# Antibody design against a DUF1801 domain protein

The target is a DUF1801 domain-containing protein from Chloroflexota: MTEARLEATFQALRELLVPFVSQLELEADDAAEYSLDTPHIQSNRKRLFFGAVRQASRYVSYHLMPVYTDPDLLDGISPQLRKRMQGKSCFNLREPDRELIDELRELTASAFERYREKGYLEPRPLT

Starting Fv (heavy chain HC and light chain LC, each numbered sequentially): VH: QVQLQQSRAELARPGASVKMSCKASGYTFTDYNMQWVKQRPGQALEWIGYINPSDGTSKNNQKFKDKATLTADKSSSTAYMQLSSLTSDDSAVYYCARFLFASSYWGQGTTLTVSS VL: DIVLTQSPAILSVTPGDSVSLSCRASQSSYVLTHWYQQRSHESPRLLITYNSKLQSGIPSRFSGNGSGTDFTLNINSVETEDFGMYFCQQRRNNAITFGGGTKLEIK

Predicted complex (target, then binder):
Amino acid sequence: MTEARLEATFQALRELLVPFVSQLELEADDAAEYSLDTPHIQSNRKRLFFGAVRQASRYVSYHLMPVYTDPDLLDGISPQLRKRMQGKSCFNLREPDRELIDELRELTASAFERYREKGYLEPRPLT
Amino acid sequence: QVQLQQSRAELARPGASVKMSCKASGYTFTDYNMQWVKQRPGQALEWIGYINPSDGTSKNNQKFKDKATLTADKSSSTAYMQLSSLTSDDSAVYYCARFLFASSYWGQGTTLTVSS
Amino acid sequence: DIVLTQSPAILSVTPGDSVSLSCRASQSSYVLTHWYQQRSHESPRLLITYNSKLQSGIPSRFSGNGSGTDFTLNINSVETEDFGMYFCQQRRNNAITFGGGTKLEIK
């Protein structure tokens, strides 16, 4: 029962990232991880991370890097979603709570837009 | 069942302050932000701001930064909005709402009339 | 802040007509639009979330679509209980914005 619930949670959270894959770089897509980077190359020569969903043994973790770089994106999230945070950019869920999934959907869209506004959806300019 | 019961209509003079309430029931009050919305007769809805009843933090739309003060009392499951320095532009219906994008619960509204 | 412009401001129709209500955002960006109905003397009621997701208990004659800056609420075969105000809503940069509204009225 818990394994099936975690799988449903993984799929529900994965679906929040799928709409953005055409503008991002797919880094992992398997039963335990779905991960997207931006095309933006950082000073350390690695692509800037956007977000991921990762299966853990007792929960599913949902990662959104933009909320780490721009914590004001977290203003106005529900106390219920806030309680699920671990660290500065990760949300842990054990079940596909419809209200939390819907709230994360909106947050993901806002996070993506913030990266777009900062120019992170484009490779570094040639010039 | 989720219910948001707002305080009764208010009549006030220009320059005064009023404090209206929104009593929540049917859910864990501290698990959700409470939103406040203004609507003048025949006009659009305007978002005022929210209060986080778990920690007392709030944020207002910039338009209402100096107009509205949002608070909450955990022990009574009640959110409050105080409007200050009233003018005729403040005459409106004011709603409290608990809305996440998949669900929406609204109070019945509190009518404020500001007249000289 | 995003400005949401709804058009038309007033839409006069006969029951049975099909209509489309427009919501246009001032900025070209990826955003999610929600739609509310407000009948006379009532609080708003959520109809559509995330551009197109119909809420439980809302009749299937309502639908939503759109992307970019242009979003639409459709009502197929308007019924008498559908008359009232319709508002779009978006959240962006931690601000909630409502459109100016469209009044759907009987012709």

All structures and binding effects here are computed, not measured.

## Round 1

Does HC F101Y, in CDR-H3, undermine what the starting design does well?

Prediction: No, it keeps pace. HC Phe101 rests against target Glu106, and tyrosine extends that contact to Asp102 and Glu103 on the same helix. However, HC Ser103 loses its hydrogen bond to target Glu99. The starting design remains the incumbent.

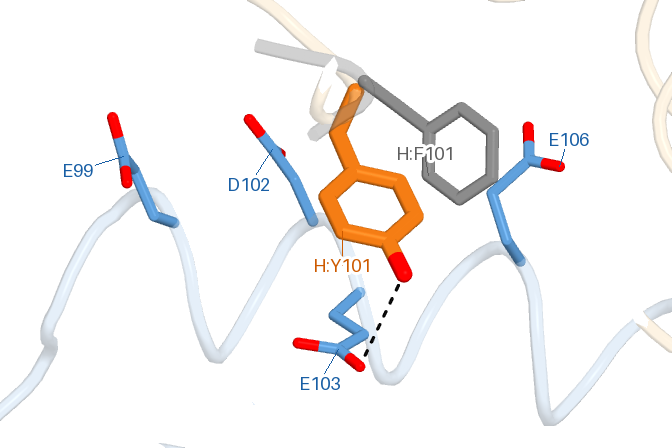
HC F101Y near target Asp102, Glu103 and Glu106, with the old side chain gray, the new orange and target residues blue. Only one of the repeated predictions is pictured each time, with dashes for its possible hydrogen bonds; the text goes by what most predictions agree on, which may be fewer bonds.

## Round 2

Is the HC F101A variant better, worse or tied?

Prediction: Better. Alanine gives up the ring's contact with target Glu106 and sits against Asp102. HC Leu100 shifts from target Glu99 to Ser78 and Glu103, while hydrogen bonds to Gln80 and Glu99 are lost. A small residue may let the loop settle against this acidic helix more easily than either ring. This becomes the incumbent.

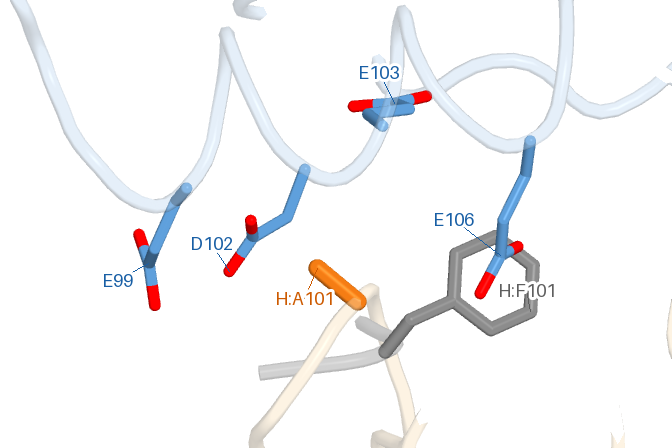
HC F101A beside target Asp102 and Glu106.

## Round 3

Would a variant with HC N33L, HC N52D and LC Y30D be preferred over the incumbent?

Prediction: No, the incumbent binds far better. In CDR-H1, HC Asn33 hydrogen-bonds to the backbone of target Gly76 and Ile77; leucine can only lean on Gly76 and Pro79. In CDR-L1, LC Tyr30 contacts target Phe20, Phe112 and Gln23, whereas aspartate finds no lasting partner. Together these losses seem to outweigh a new salt bridge from HC Asp52 to target Arg82.

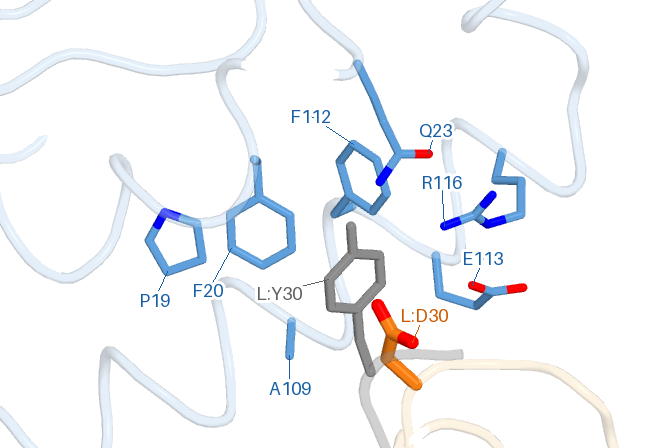
LC Y30D near target Phe20, Gln23 and Phe112.

## Round 4

Is LC N94T, in CDR-L3, expected to be a gain-of-affinity mutation?

Prediction: No, affinity is about unchanged. LC Asn94 hydrogen-bonds to the backbone of target Asp75 and lies against Asp75 and Gly76, while threonine only grazes this area. A new bond from LC Asn93 to the target Leu73 backbone may compensate. The incumbent stays.

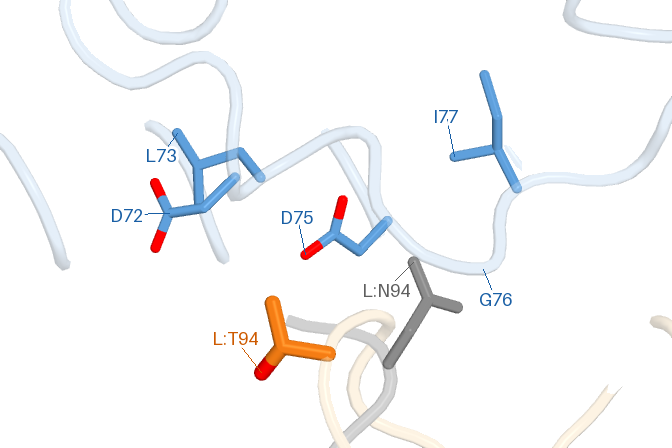
LC N94T beside target Asp75 and Gly76.

## Round 5

Do HC Y50V, LC Y30G and LC Y50F together undermine the incumbent?

Prediction: Yes, severely, so they are dropped. Valine loses the packing and backbone hydrogen bond that HC Tyr50, in CDR-H2, makes with target Gly76. Glycine abandons the target Phe20 and Phe112 patch. LC Phe50, in CDR-L2, lacks the hydroxyl and loses hydrogen bonds to target Glu106 and the Asp102 backbone. Their separate costs are unknown.

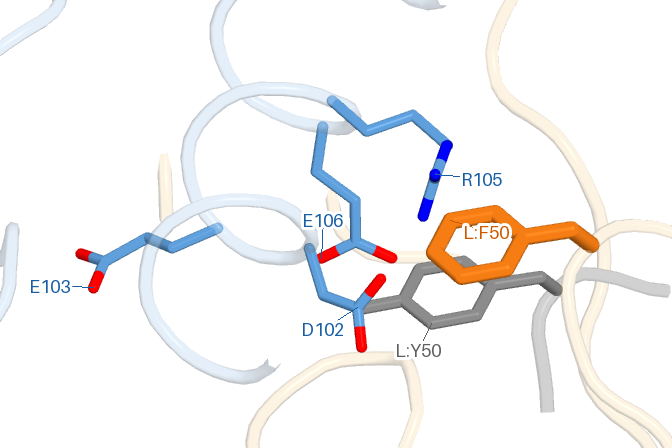
LC Y50F near target Asp102, Arg105 and Glu106.

## Round 6

How should HC Y50H be tagged: better, worse or tie?

Prediction: Worse, so tyrosine stays. Histidine still lies against target Gly76 but makes no hydrogen bond to its backbone, probably because it lacks tyrosine's reach. Elsewhere, polar contacts with target Gln80 and Glu106 disappear.

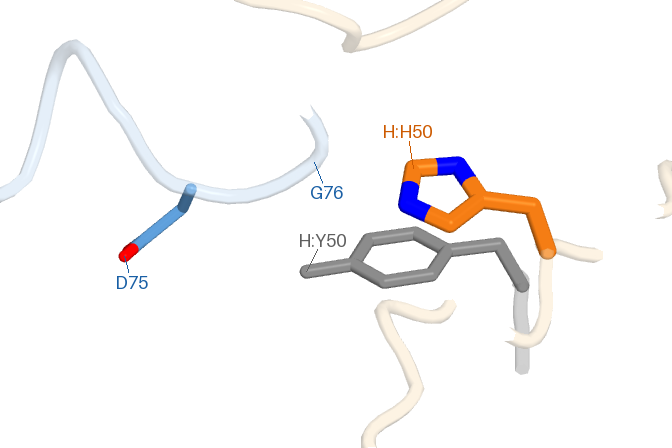
HC Y50H beside target Asp75 and Gly76.

## Round 7

Would the variant with LC R91K and LC N94G, both in CDR-L3, be favored over the incumbent?

Prediction: Yes, it binds better and takes over. LC Gly94 replaces asparagine's contacts with a backbone-to-backbone hydrogen bond to target Asp75, perhaps because glycine lets the loops approach closely. LC Lys91 only brushes target Gly76 and Glu106, giving up arginine's salt bridge to the latter. Neither mutation can be credited alone.

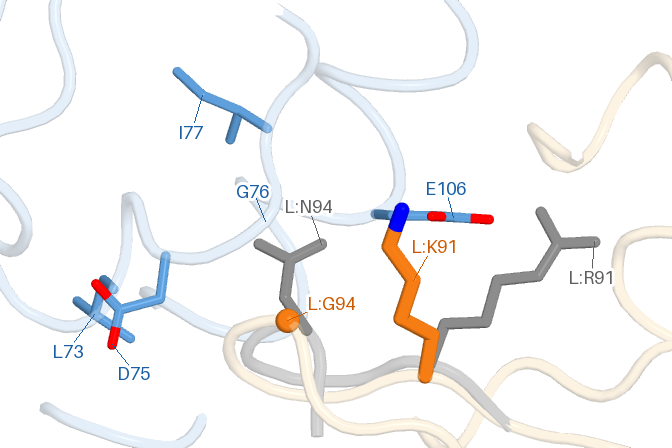
LC N94G and LC R91K with target Asp75, Gly76 and Glu106.

## Round 8

Do LC Y30R and LC N93E together raise the expected affinity?

Prediction: No, it stays about level, and neither is kept. LC Arg30 retains tyrosine's contact with target Phe112, loses Phe20 and Gln23, and approaches the positive Arg116. LC Glu93, replacing a loosely engaged asparagine, forms a salt bridge with target Arg114 but presses on the negative Asp72. Attraction and repulsion may cancel.

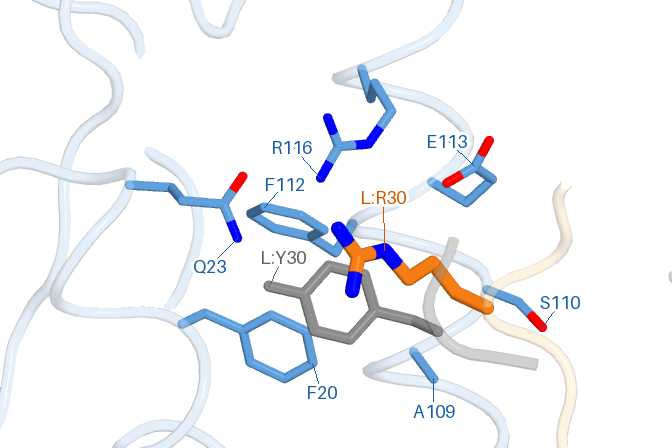
LC Y30R near target Phe20, Phe112 and Arg116.

## Round 9

Does LC K91P undermine what the incumbent does well?

Prediction: No, it holds level without displacing the incumbent. Proline, like lysine, only skims target Glu106, though LC Leu32 and LC Tyr50 each lose a contact nearby. The tie suggests that a positive charge here is dispensable at this stage.

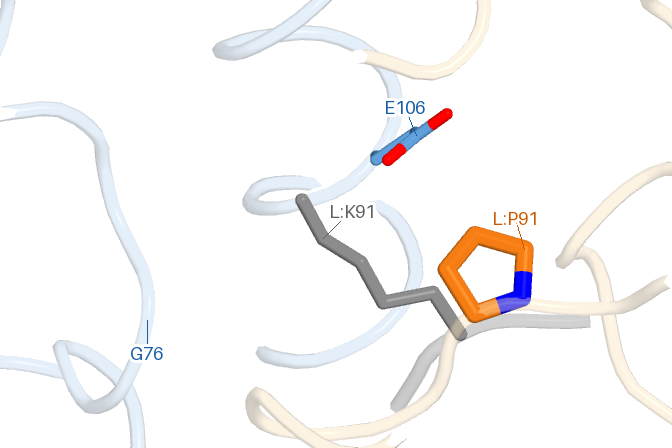
LC K91P near target Gly76 and Glu106.

## Round 10

Better, worse or tie: which describes LC S29P, in CDR-L1?

Prediction: Tie, so the incumbent stays. Proline cannot donate serine's hydrogen bond to target Glu113 and rests against Arg116 instead. Neighboring LC Ser28 moves against target Glu113, which may cover the loss.

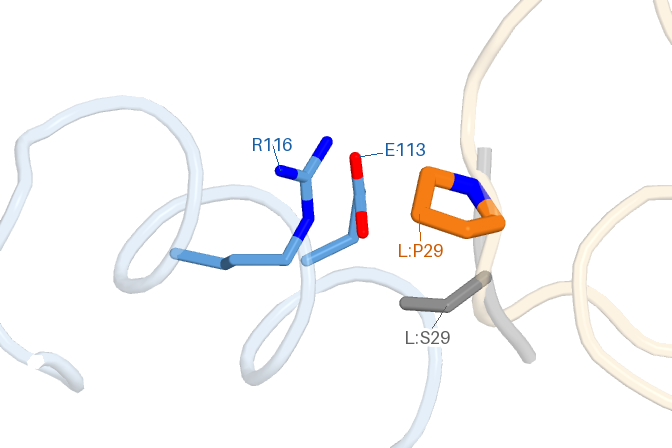
LC S29P beside target Glu113 and Arg116.

## Round 11

Would HC Y50R, LC S29H and LC K91Y together be preferred for engaging the target?

Prediction: No, the incumbent binds much better. LC His29 keeps the hydrogen bond to target Glu113, and LC Tyr91 gains one to the Gly76 backbone while packing against Glu106. But HC Arg50 loses tyrosine's bond to target Gly76, and LC His34 loses its bond to Glu106. Round 6 makes HC position 50 a suspect, without proving it responsible.

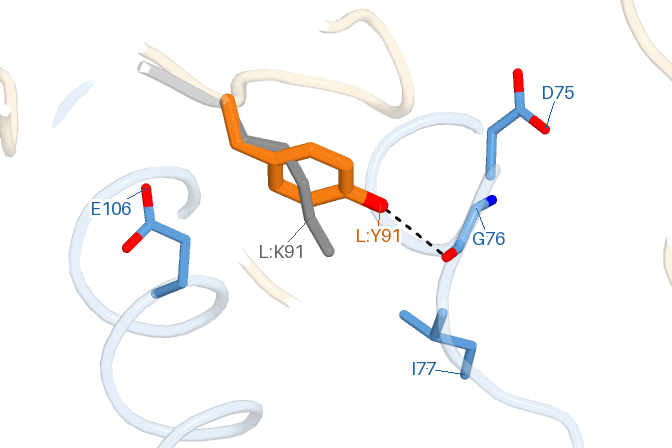
LC K91Y near target Gly76 and Glu106.

## Round 12

Are HC Y50R, HC L100F and LC L32T jointly expected to gain affinity?

Prediction: No, affinity falls sharply and all are discarded. HC Arg50 leaves target Gly76 and bonds to the Asp75 backbone. HC Phe100 adds target Ser78 to leucine's contacts with Glu99 and Glu103, while LC Thr32 loosens the contact with Glu106. HC Asp31 loses its backbone bond to target Gln80, and HC Tyr32 leaves Glu99. Replacing HC Tyr50 is again a plausible contributor.

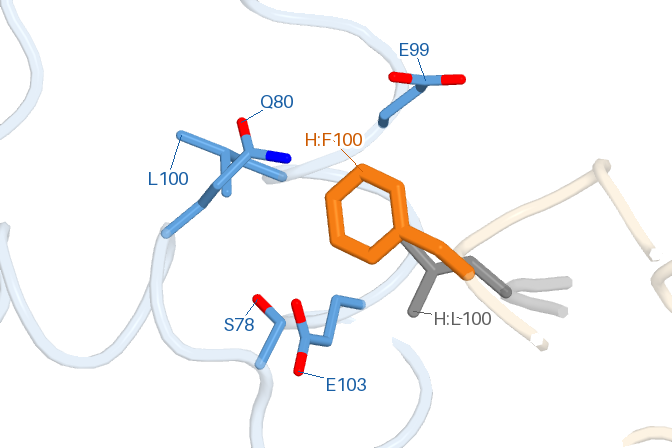
HC L100F near target Ser78, Glu99 and Glu103.

## Round 13

Does combining HC N33D with LC Y50K undermine the incumbent?

Prediction: Yes, badly, and the pair is rejected. The variant cannot be placed reliably on the target, so its contacts are unknown. Aspartate lacks the amide donor that HC Asn33 offers the target Gly76 and Ile77 backbone. Lysine might suit target Asp102 and Glu106, but it removes the LC Tyr50 ring and could repel Arg105. Either change might be responsible.

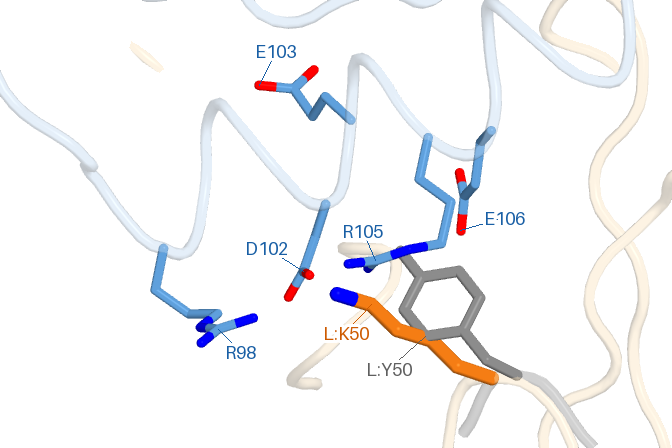
LC Y50K, laid onto the earlier design's pose, near target Asp102, Arg105 and Glu106.

## Round 14

Is the variant with HC F99I, LC Y30S and LC V31F better, worse or tied?

Prediction: Better, making it the new incumbent. LC Ser30 leaves tyrosine's site at target Phe20, Gln23 and Phe112 and hydrogen-bonds to Glu113 through both backbone and side chain. LC Phe31 lies against target Ser110 and Glu113, where valine had no lasting contact. HC position 99 makes no stable target contact before or after. Credit cannot be divided, but LC Tyr30 is evidently replaceable in this combination.

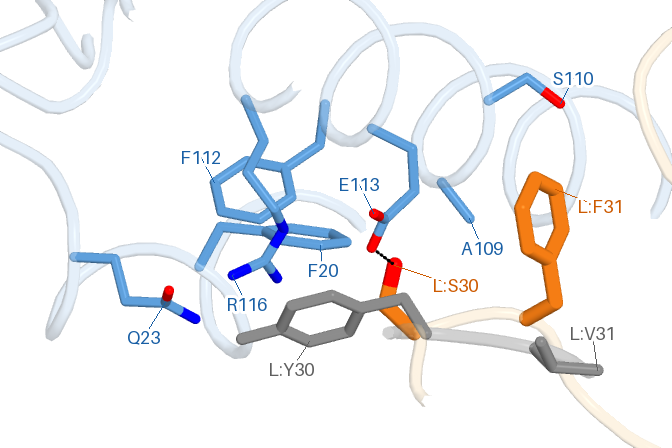
LC Y30S and LC V31F near target Phe20, Ser110, Phe112 and Glu113.

## Round 15

Would HC S54Y, in CDR-H2, be preferred over the incumbent?

Prediction: No; neither binds noticeably better, and serine stays. Tyrosine keeps serine's contact with target Pro79 and also reaches Lys83. Extra packing against a flexible lysine probably contributes little.

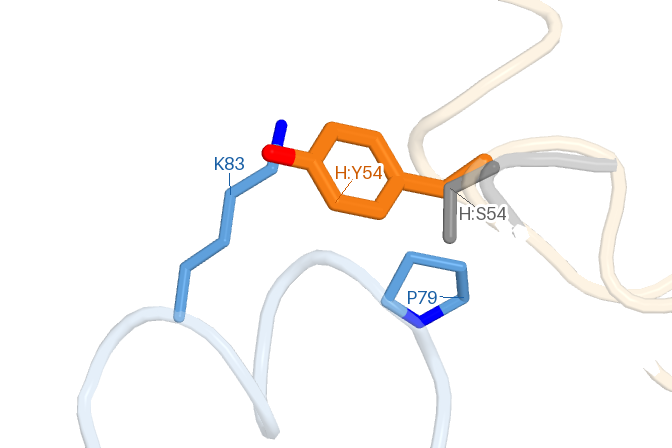
HC S54Y beside target Pro79 and Lys83.

## Round 16

Is HC Y50K expected to be a gain-of-affinity mutation?

Prediction: No, it greatly reduces affinity and is dropped. Lysine bonds to the target Asp75 backbone but gives up tyrosine's packing and hydrogen bond at Gly76. HC Asn33 also loses its bond to target Gly76, and HC Ser54 leaves Pro79. Tyrosine appears to steady the grip on this whole loop.

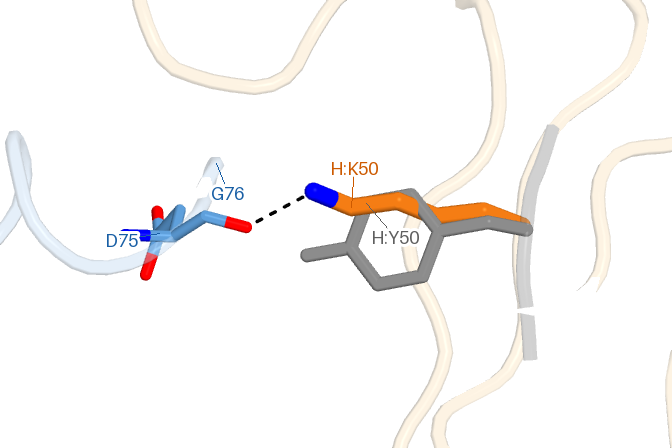
HC Y50K beside target Asp75 and Gly76.

## Round 17

Does LC S29I undermine what the incumbent does well?

Prediction: No, it builds on it and is kept. Isoleucine touches target Glu113 less than serine does, so direct contact does not explain the gain. CDR-L1 seems to resettle: LC Gln27 gains a hydrogen bond to target Glu117 and LC Ser28 one to Glu113, while LC Ser30 trades its bonds to Glu113 for packing.

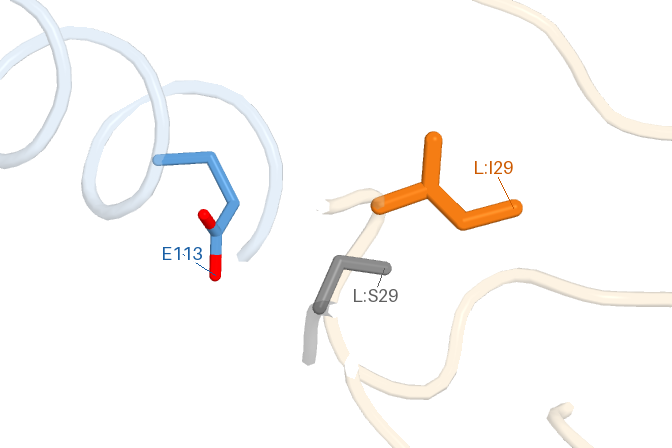
LC S29I beside target Glu113.

## The final design

The best design carries HC F99I and F101A with LC S29I, Y30S, V31F, R91K and N94G. It is predicted to bind far better than the start, with a confidently modelled interface.

Final sequence: VH: QVQLQQSRAELARPGASVKMSCKASGYTFTDYNMQWVKQRPGQALEWIGYINPSDGTSKNNQKFKDKATLTADKSSSTAYMQLSSLTSDDSAVYYCARILAASSYWGQGTTLTVSS VL: DIVLTQSPAILSVTPGDSVSLSCRASQSISFLTHWYQQRSHESPRLLITYNSKLQSGIPSRFSGNGSGTDFTLNINSVETEDFGMYFCQQKRNGAITFGGGTKLEIK

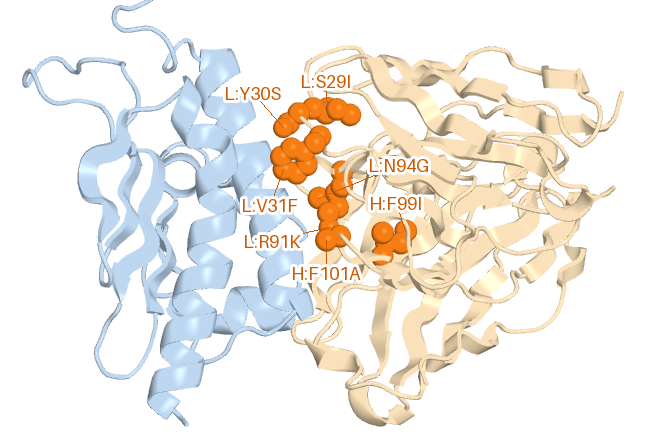
The final complex, with the target pale blue, the binder pale orange and side chains that differ from the start as orange spheres.

## What this target wants

At the target loop from Asp75 to Ile77, the predictions favor hydrogen bonds to the backbone, supplied by HC Tyr50, HC Asn33 and LC Gly94. The evidence is strongest for HC Tyr50, whose ring and hydroxyl both appear useful. Nearby, HC Lys59 pairs with target Asp75, and HC Asp31 holds Gln80 and Lys83.

Along the acidic stretch from target Glu99 to Glu106, the predictions favor a small residue at HC 101. HC Tyr32, HC Leu100, LC Leu32 and LC Tyr50 pack around it, while HC Arg98 and LC Lys91 end with salt bridges to target Glu99 and Glu106, respectively.

Farther along that helix, the favored arrangement has isoleucine at LC 29, a small residue at LC 30 and LC Phe31, which finishes against target Arg105 and Ala109. Polar LC Gln27, Ser28, Arg92 and Asn93 engage target Glu113, Arg114 and Glu117.

The predictions argue against replacing HC Tyr50, even with a positive residue near target Asp75, and against an aromatic ring at HC 101. They also suggest caution at HC Asn33 and LC Tyr50, although those are changed only alongside other mutations.